# Editing a nanobody against a Burkholderia helix-turn-helix protein

The starting design is a nanobody modelled against a helix-turn-helix domain-containing protein from the Burkholderia cepacia complex. All structures and binding outcomes here are computed, and none has been measured.

Target: MVFLAHPEWPLRESVRHLKKTMRLTSAEMAKLAGVSTKTIQDIEQGRSDGTVQTMNRIFGMLGLKLGVVRQNG

Starting nanobody: QVQLVESGGGLVQPGRSLRLSCAASGYTSSFNLMAWYRQAPGKQRELVASITSGGNTVYADSVKGRFTISRDNGKNTVYLQMNSLKPEDTAVYYCNVGLGEYWGQGTQVTVSS

Folding the sequences together gives this model.
Amino acid sequence: MVFLAHPEWPLRESVRHLKKTMRLTSAEMAKLAGVSTKTIQDIEQGRSDGTVQTMNRIFGMLGLKLGVVRQNG
Amino acid sequence: QVQLVESGGGLVQPGRSLRLSCAASGYTSSFNLMAWYRQAPGKQRELVASITSGGNTVYADSVKGRFTISRDNGKNTVYLQMNSLKPEDTAVYYCNVGLGEYWGQGTQVTVSS
């Protein structure tokens, strides 16, 4: 998973990469994540940052979730 | 490491059924998304079906109503029940987990009279 090697990417970029890698349409990713198609499209296009719950649903498909990490110097 | 073992492919007549299985091993954590893809000669690989651990599913339009994806979360195993098989379903079927990083070797399904 390339986006795991790039924690500096905005989450919308990680969502785009996930969708492209799995060869999913926005509608298919939405159904799998349990969100609306518009939600996926808005995130991909930068119109929305998405909620933490939405991002957890998307990345939860891979067993991932958002969390708080210590900022390193 | 993740290992994927596909089984259940074969040669069948049109209208018959096959059940594909894919067992994933190498990690104790569950893969939330498991999928079947297929690739026919001269065509690009395409999604056939996918399923989340919560039971959300997606099917390609060409297989809706005929194929059913299911999983056994306790065994990290995904199944594809393929009913009413047609010659156009002929392809190598691949199991996929982990965002396309882990693929099985593929199992051939041939539908011919």

Numbering runs sequentially along each chain, with no antibody scheme.

The nanobody sits on a largely hydrophobic patch. In CDR1, L33 touches target M22, L32 and M61 and makes a backbone hydrogen bond with M61, while N32 lies along target G60 to L62. In CDR2, S50, T52 and V58 gather around target L32, and N56 hydrogen bonds to the backbone there. In CDR3, L99 and E101 reach the target's N-terminus. Framework Y37 and R45 hydrogen bond to target M22 and R23, respectively.

Each round edits the baseline, the best design so far, and is compared with it.

## Round 1: positions 50 and 99

S to N at position 50 and L to Y at position 99 are predicted to weaken binding. S50 rests against target L32, and L99 against target M1, F3, L18 and L62. The variant has no reliable placement on the target. Both replacements are bulkier and could crowd these hydrophobic sites.

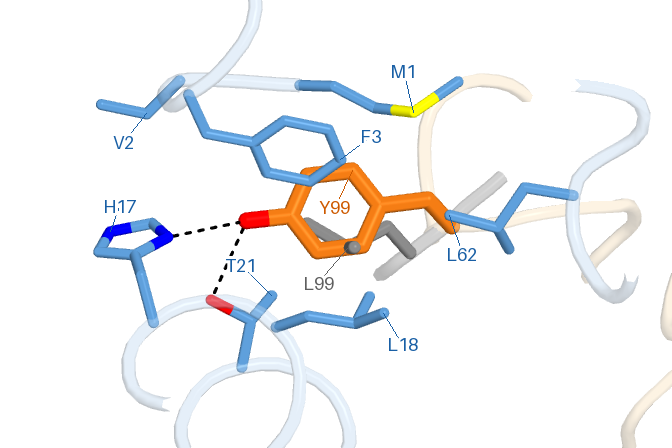
L to Y at position 99 near target M1, F3, L18 and L62, with the old side chain gray, the new one orange and target residues blue. Throughout, dashed lines are the polar contacts of just the one model drawn; a bond that most other predictions lack is treated as absent in the text.

## Round 2: positions 58 and 98

With V to S at position 58 and G to L at position 98, computed binding goes down. V58 covers target E28, K31 and L32, while G98 only grazes target L62. The calculation finds no convincing complex. Serine gives up a nonpolar surface and leucine adds bulk, and either could be responsible.

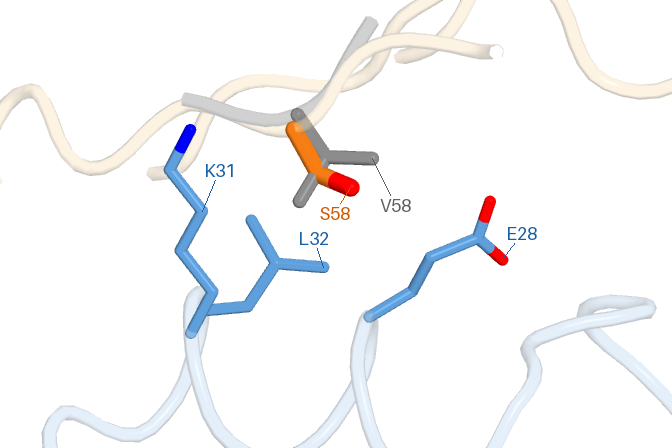
V to S at position 58, beside target E28, K31 and L32.

## Round 3: positions 32 and 52

N to D at position 32 and T to I at position 52 leave predicted binding about the same. D32 gives up asparagine's contacts with target G60 and L62 but makes a backbone hydrogen bond with M61. I52 keeps target L32 and adds M61. Gains and losses may cancel, and the baseline stays.

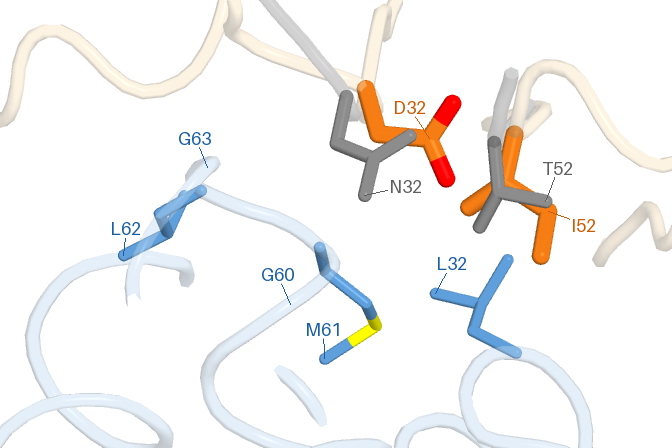
N to D at position 32 and T to I at position 52, with target L32 and G60 to G63.

## Round 4: positions 32 and 50

The pairing of N to F at position 32 with S to R at position 50 is disfavored by the calculation. No dependable pose emerges. Phenylalanine cannot offer asparagine's side-chain hydrogen bond to target G60, and a long, charged arginine seems a poor neighbor for target L32.

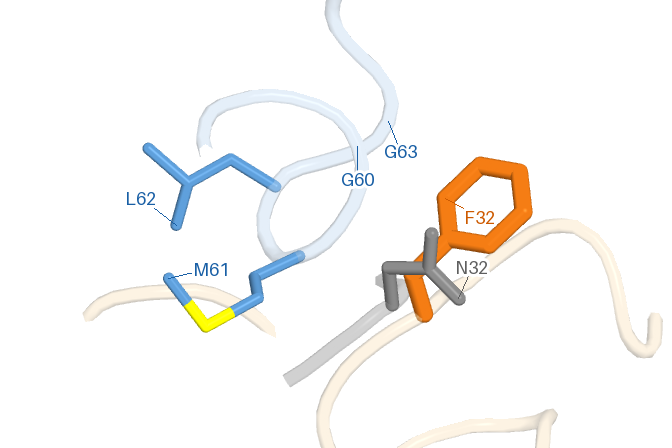
N to F at position 32, alongside target G60, M61, L62 and G63.

## Round 5: positions 29 and 59

After S to F at position 29 and Y to N at position 59, predicted binding is stronger. Neither original residue touches the target steadily. F29 doesn't either, and N59 just brushes target E28, so the contacts don't explain the gain. Both edits enter the baseline.

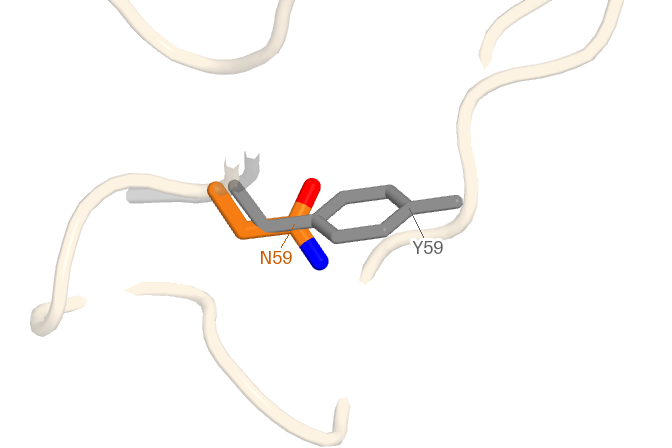
Y to N at position 59, with no target residue near enough to draw.

## Round 6: positions 29 and 58

A variant with F to S at position 29 and V to S at position 58 is predicted to bind more weakly. Its placement is uncertain. Position 29 has no steady contact to lose, which casts suspicion on replacing the valine against target L32, though the reversal at 29 may also matter.

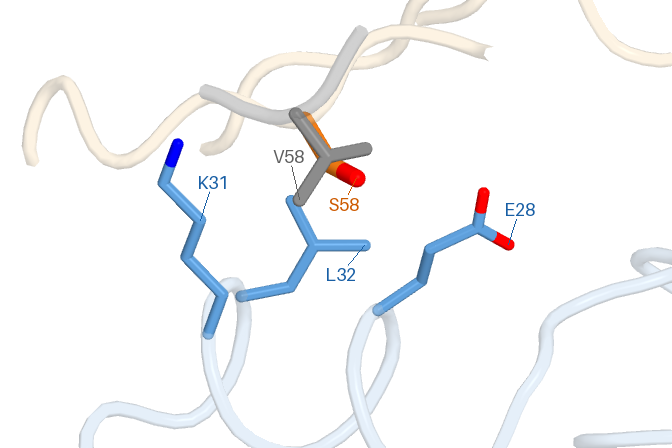
V to S at position 58, with target E28, K31 and L32.

## Round 7: position 98

G to V at position 98 is predicted to strengthen binding. Where glycine only skims target M1, M22 and L62, valine settles against them. Binder L33 also gains target L62, and binder L99 trades target M1 for L64. A compact nonpolar side chain probably fills a gap here. V98 joins the baseline.

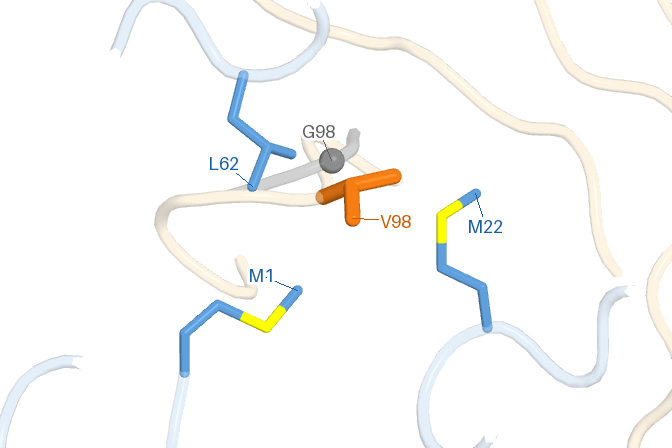
G to V at position 98, among target M1, M22 and L62.

## Round 8: position 98

With V to F at position 98, computed binding goes down sharply. Phenylalanine holds none of valine's contacts steadily. Binder L33 also loses its packing against target M61 and L62, and binder L99 loses target L64. The ring appears too large for the gap, disturbing its neighbors.

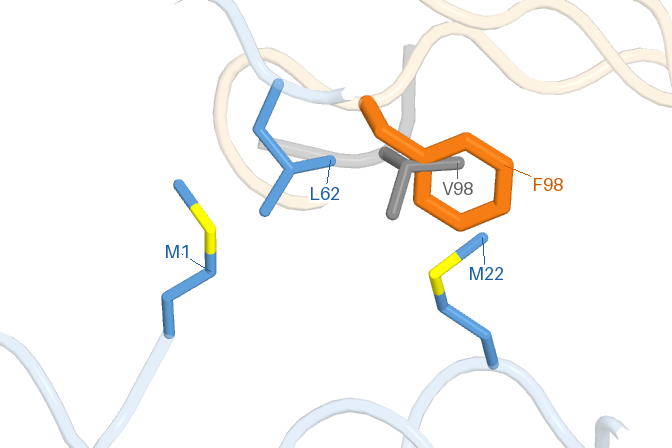
V to F at position 98, with target M1, M22 and L62.

## Round 9: positions 58 and 98

V to S at position 58 and V to G at position 98 make predicted binding much weaker. No credible pose remains. The edits remove nonpolar packing in separate places, around target L32 and among target M1, M22 and L62.

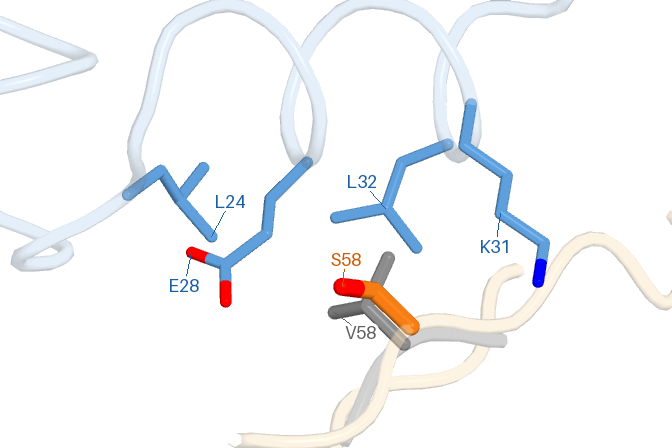
V to S at position 58, near target L24, E28, K31 and L32.

## Round 10: positions 58 and 98

For V to A at position 58 with V to G at position 98, computed binding goes down. A58 keeps target E28 and L32 but loses K31. G98 makes no steady contact, and binder L99 shifts toward target M1, L18 and M22. The drop is smaller than in round 9, which differs only at 58, so alanine appears to suit that site better than serine.

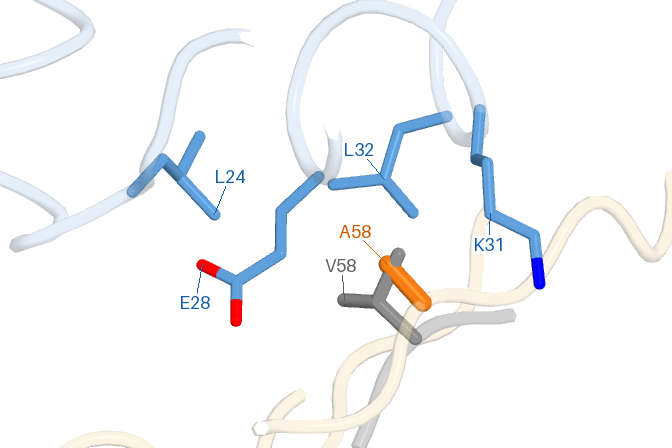
V to A at position 58, near target L24, E28, K31 and L32.

## Round 11: positions 31 and 101

F to I at position 31 and E to L at position 101 are disfavored by the calculation. Binder F31 makes a backbone hydrogen bond with target G63, which I31 reduces to a glancing touch. Leucine cannot reproduce E101's hydrogen bond to the backbone of target M1. Either loss could account for the result.

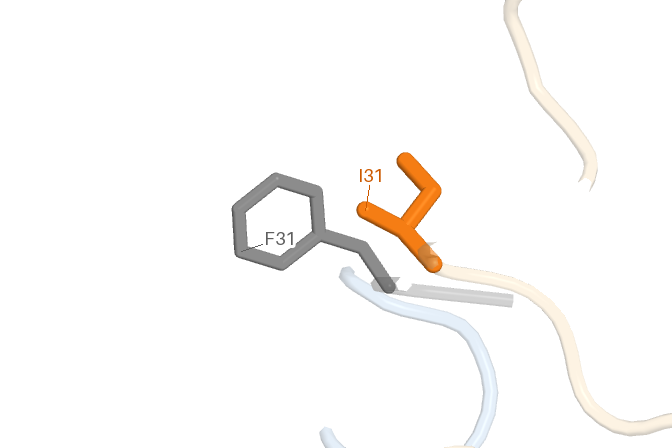
F to I at position 31, with no target residue close enough to show.

## Round 12: position 52

T to L at position 52 is predicted to weaken binding greatly. Both residues touch target L32 and M61, but the surroundings change. Binder N32 gains hydrogen bonds to target G60 and M61, while binder L33 loses its backbone bond with M61 and binder S50 loses target L32. Leucine may push the interface out of register. Threonine and the isoleucine of round 3 both branch closer to the backbone, which may fit better.

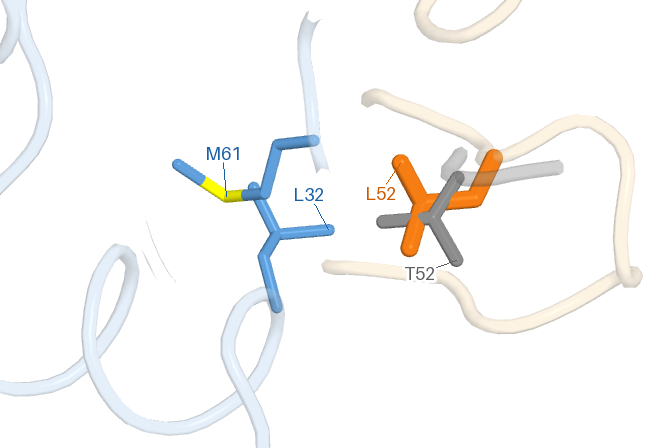
T to L at position 52, against target L32 and M61.

## Round 13: positions 30 and 58

With S to L at position 30 and V to A at position 58, the nanobody is predicted to bind more tightly. Position 30 has no steady target contact before or after. A58 retains target E28 and L32 while losing K31, and framework L47 now meets target L24. The smaller residue may let the framework approach, though neither edit is tested alone. Both carry forward.

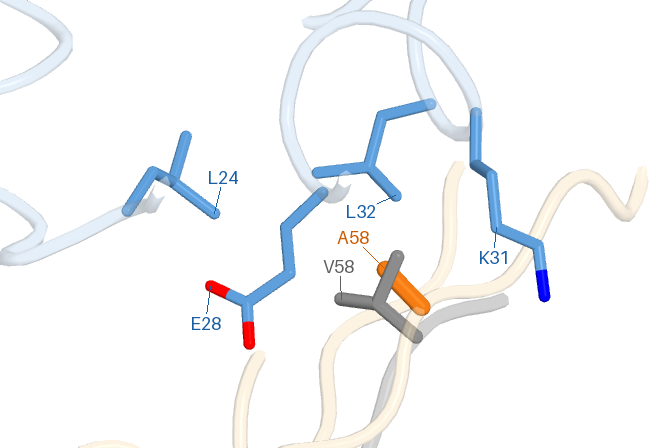
V to A at position 58, with target L24, E28, K31 and L32.

## Round 14: position 58

After A to S at position 58, predicted binding is far weaker. The variant has no trustworthy pose. Serine adds only a hydroxyl where alanine meets target E28 and L32, which suggests that a polar group is costly to bury here.

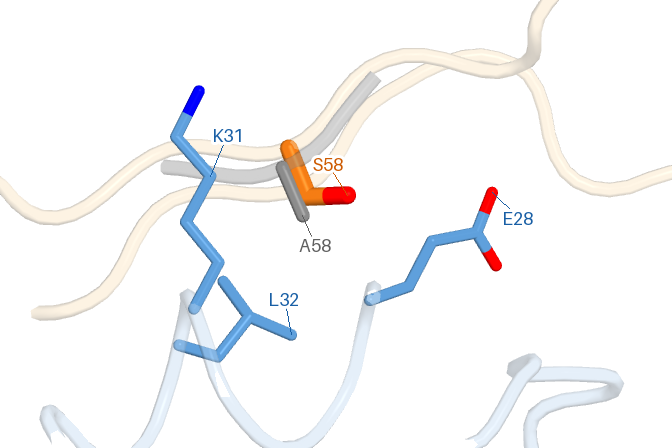
A to S at position 58, beside target E28, K31 and L32.

## Round 15: positions 50 and 99

S to F at position 50 and L to F at position 99 send computed binding steeply down. S50 lies against target L32, while L99 by now only brushes target M1, L4, L62 and L64. The complex cannot be placed reliably. As in rounds 1 and 4, enlarging residue 50 may cause crowding, but it never changes alone.

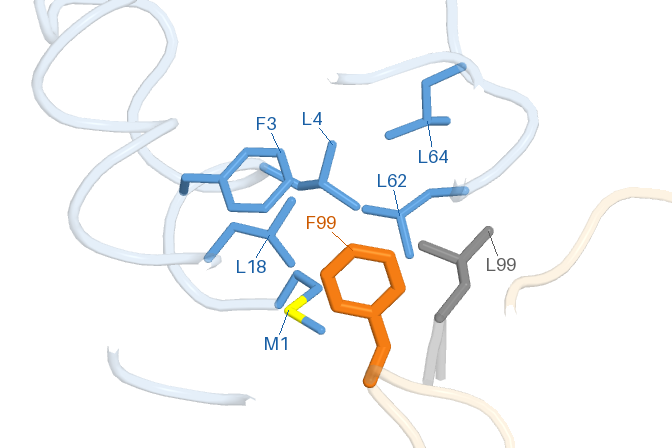
L to F at position 99, laid onto the earlier design's pose, near target M1, F3, L4, L18, L62 and L64.

## Round 16: positions 52 and 56

The combination of T to Q at position 52 and N to Q at position 56 is strongly disfavored by the calculation. T52 touches target L32 and M61, and N56 hydrogen bonds to the backbone of L32. With no settled pose to inspect, one guess is that the longer glutamines overshoot these close contacts.

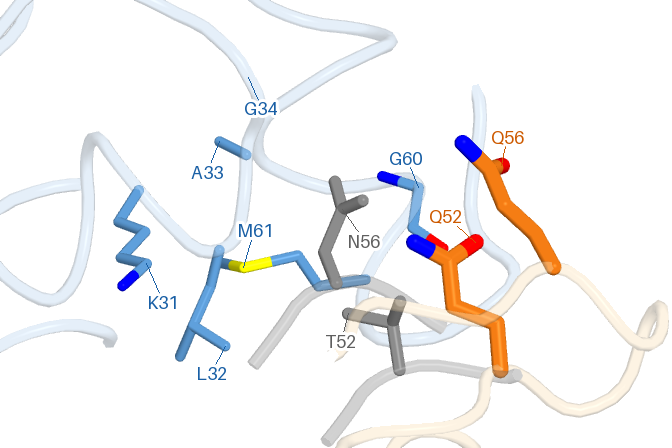
T to Q at position 52 and N to Q at position 56, with target K31 to G34, G60 and M61.

## Round 17: position 33

With L to D at position 33, the nanobody is predicted to bind much more weakly. Binder L33 nestles among target M22, L32, M61 and L62, and the variant has no convincing pose. Aspartate would remove that packing and bury a charge among nonpolar side chains.

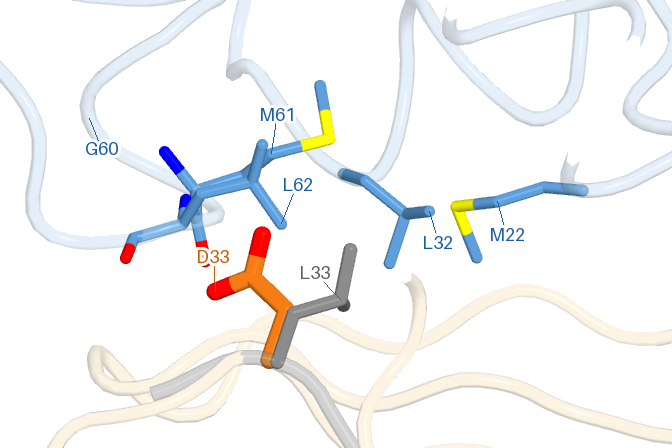
L to D at position 33, laid onto the earlier design's pose, with target M22, L32 and G60 to L62.

## The final design

The best design comes from round 13, with a confidently modelled interface and far stronger predicted binding than the start. It carries F29, L30, A58, N59 and V98.

Final nanobody: QVQLVESGGGLVQPGRSLRLSCAASGYTFLFNLMAWYRQAPGKQRELVASITSGGNTANADSVKGRFTISRDNGKNTVYLQMNSLKPEDTAVYYCNVVLGEYWGQGTQVTVSS

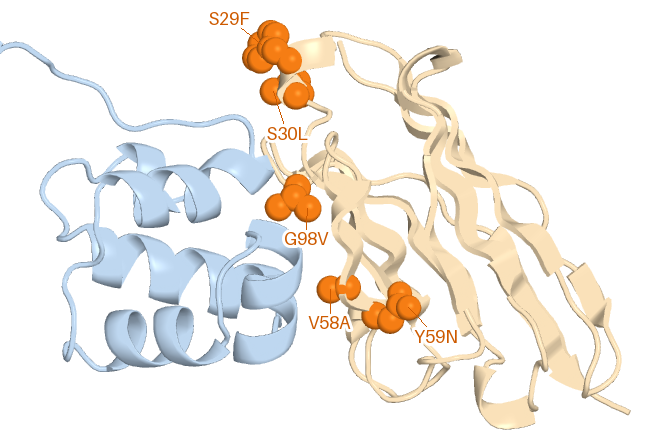
The whole final complex, with the target pale blue, the binder pale orange and side chains that differ from the start as orange spheres.

## What this target wants

The predictions favor closely fitted nonpolar side chains over target M22, L32, M61 and L62. On the binder, that means leucine at 33, valine at 98 and a small nonpolar residue such as alanine at 58. Short residues at 50, 52 and 56 complete the fit around target L32. Binder L33, Y37, N56 and E101 supply hydrogen bonds to the target's backbone in the favored design. F29, L30 and N59 come with predicted gains, but their roles remain unexplained.

The calculation disfavors aspartate at 33, serine at 58, leucine at 52 and phenylalanine at 98. Larger residues at 50 and aromatics at 99 also look risky, though that evidence comes only from paired edits. Even on this hydrophobic patch, extra bulk appears to help only where there is room for it.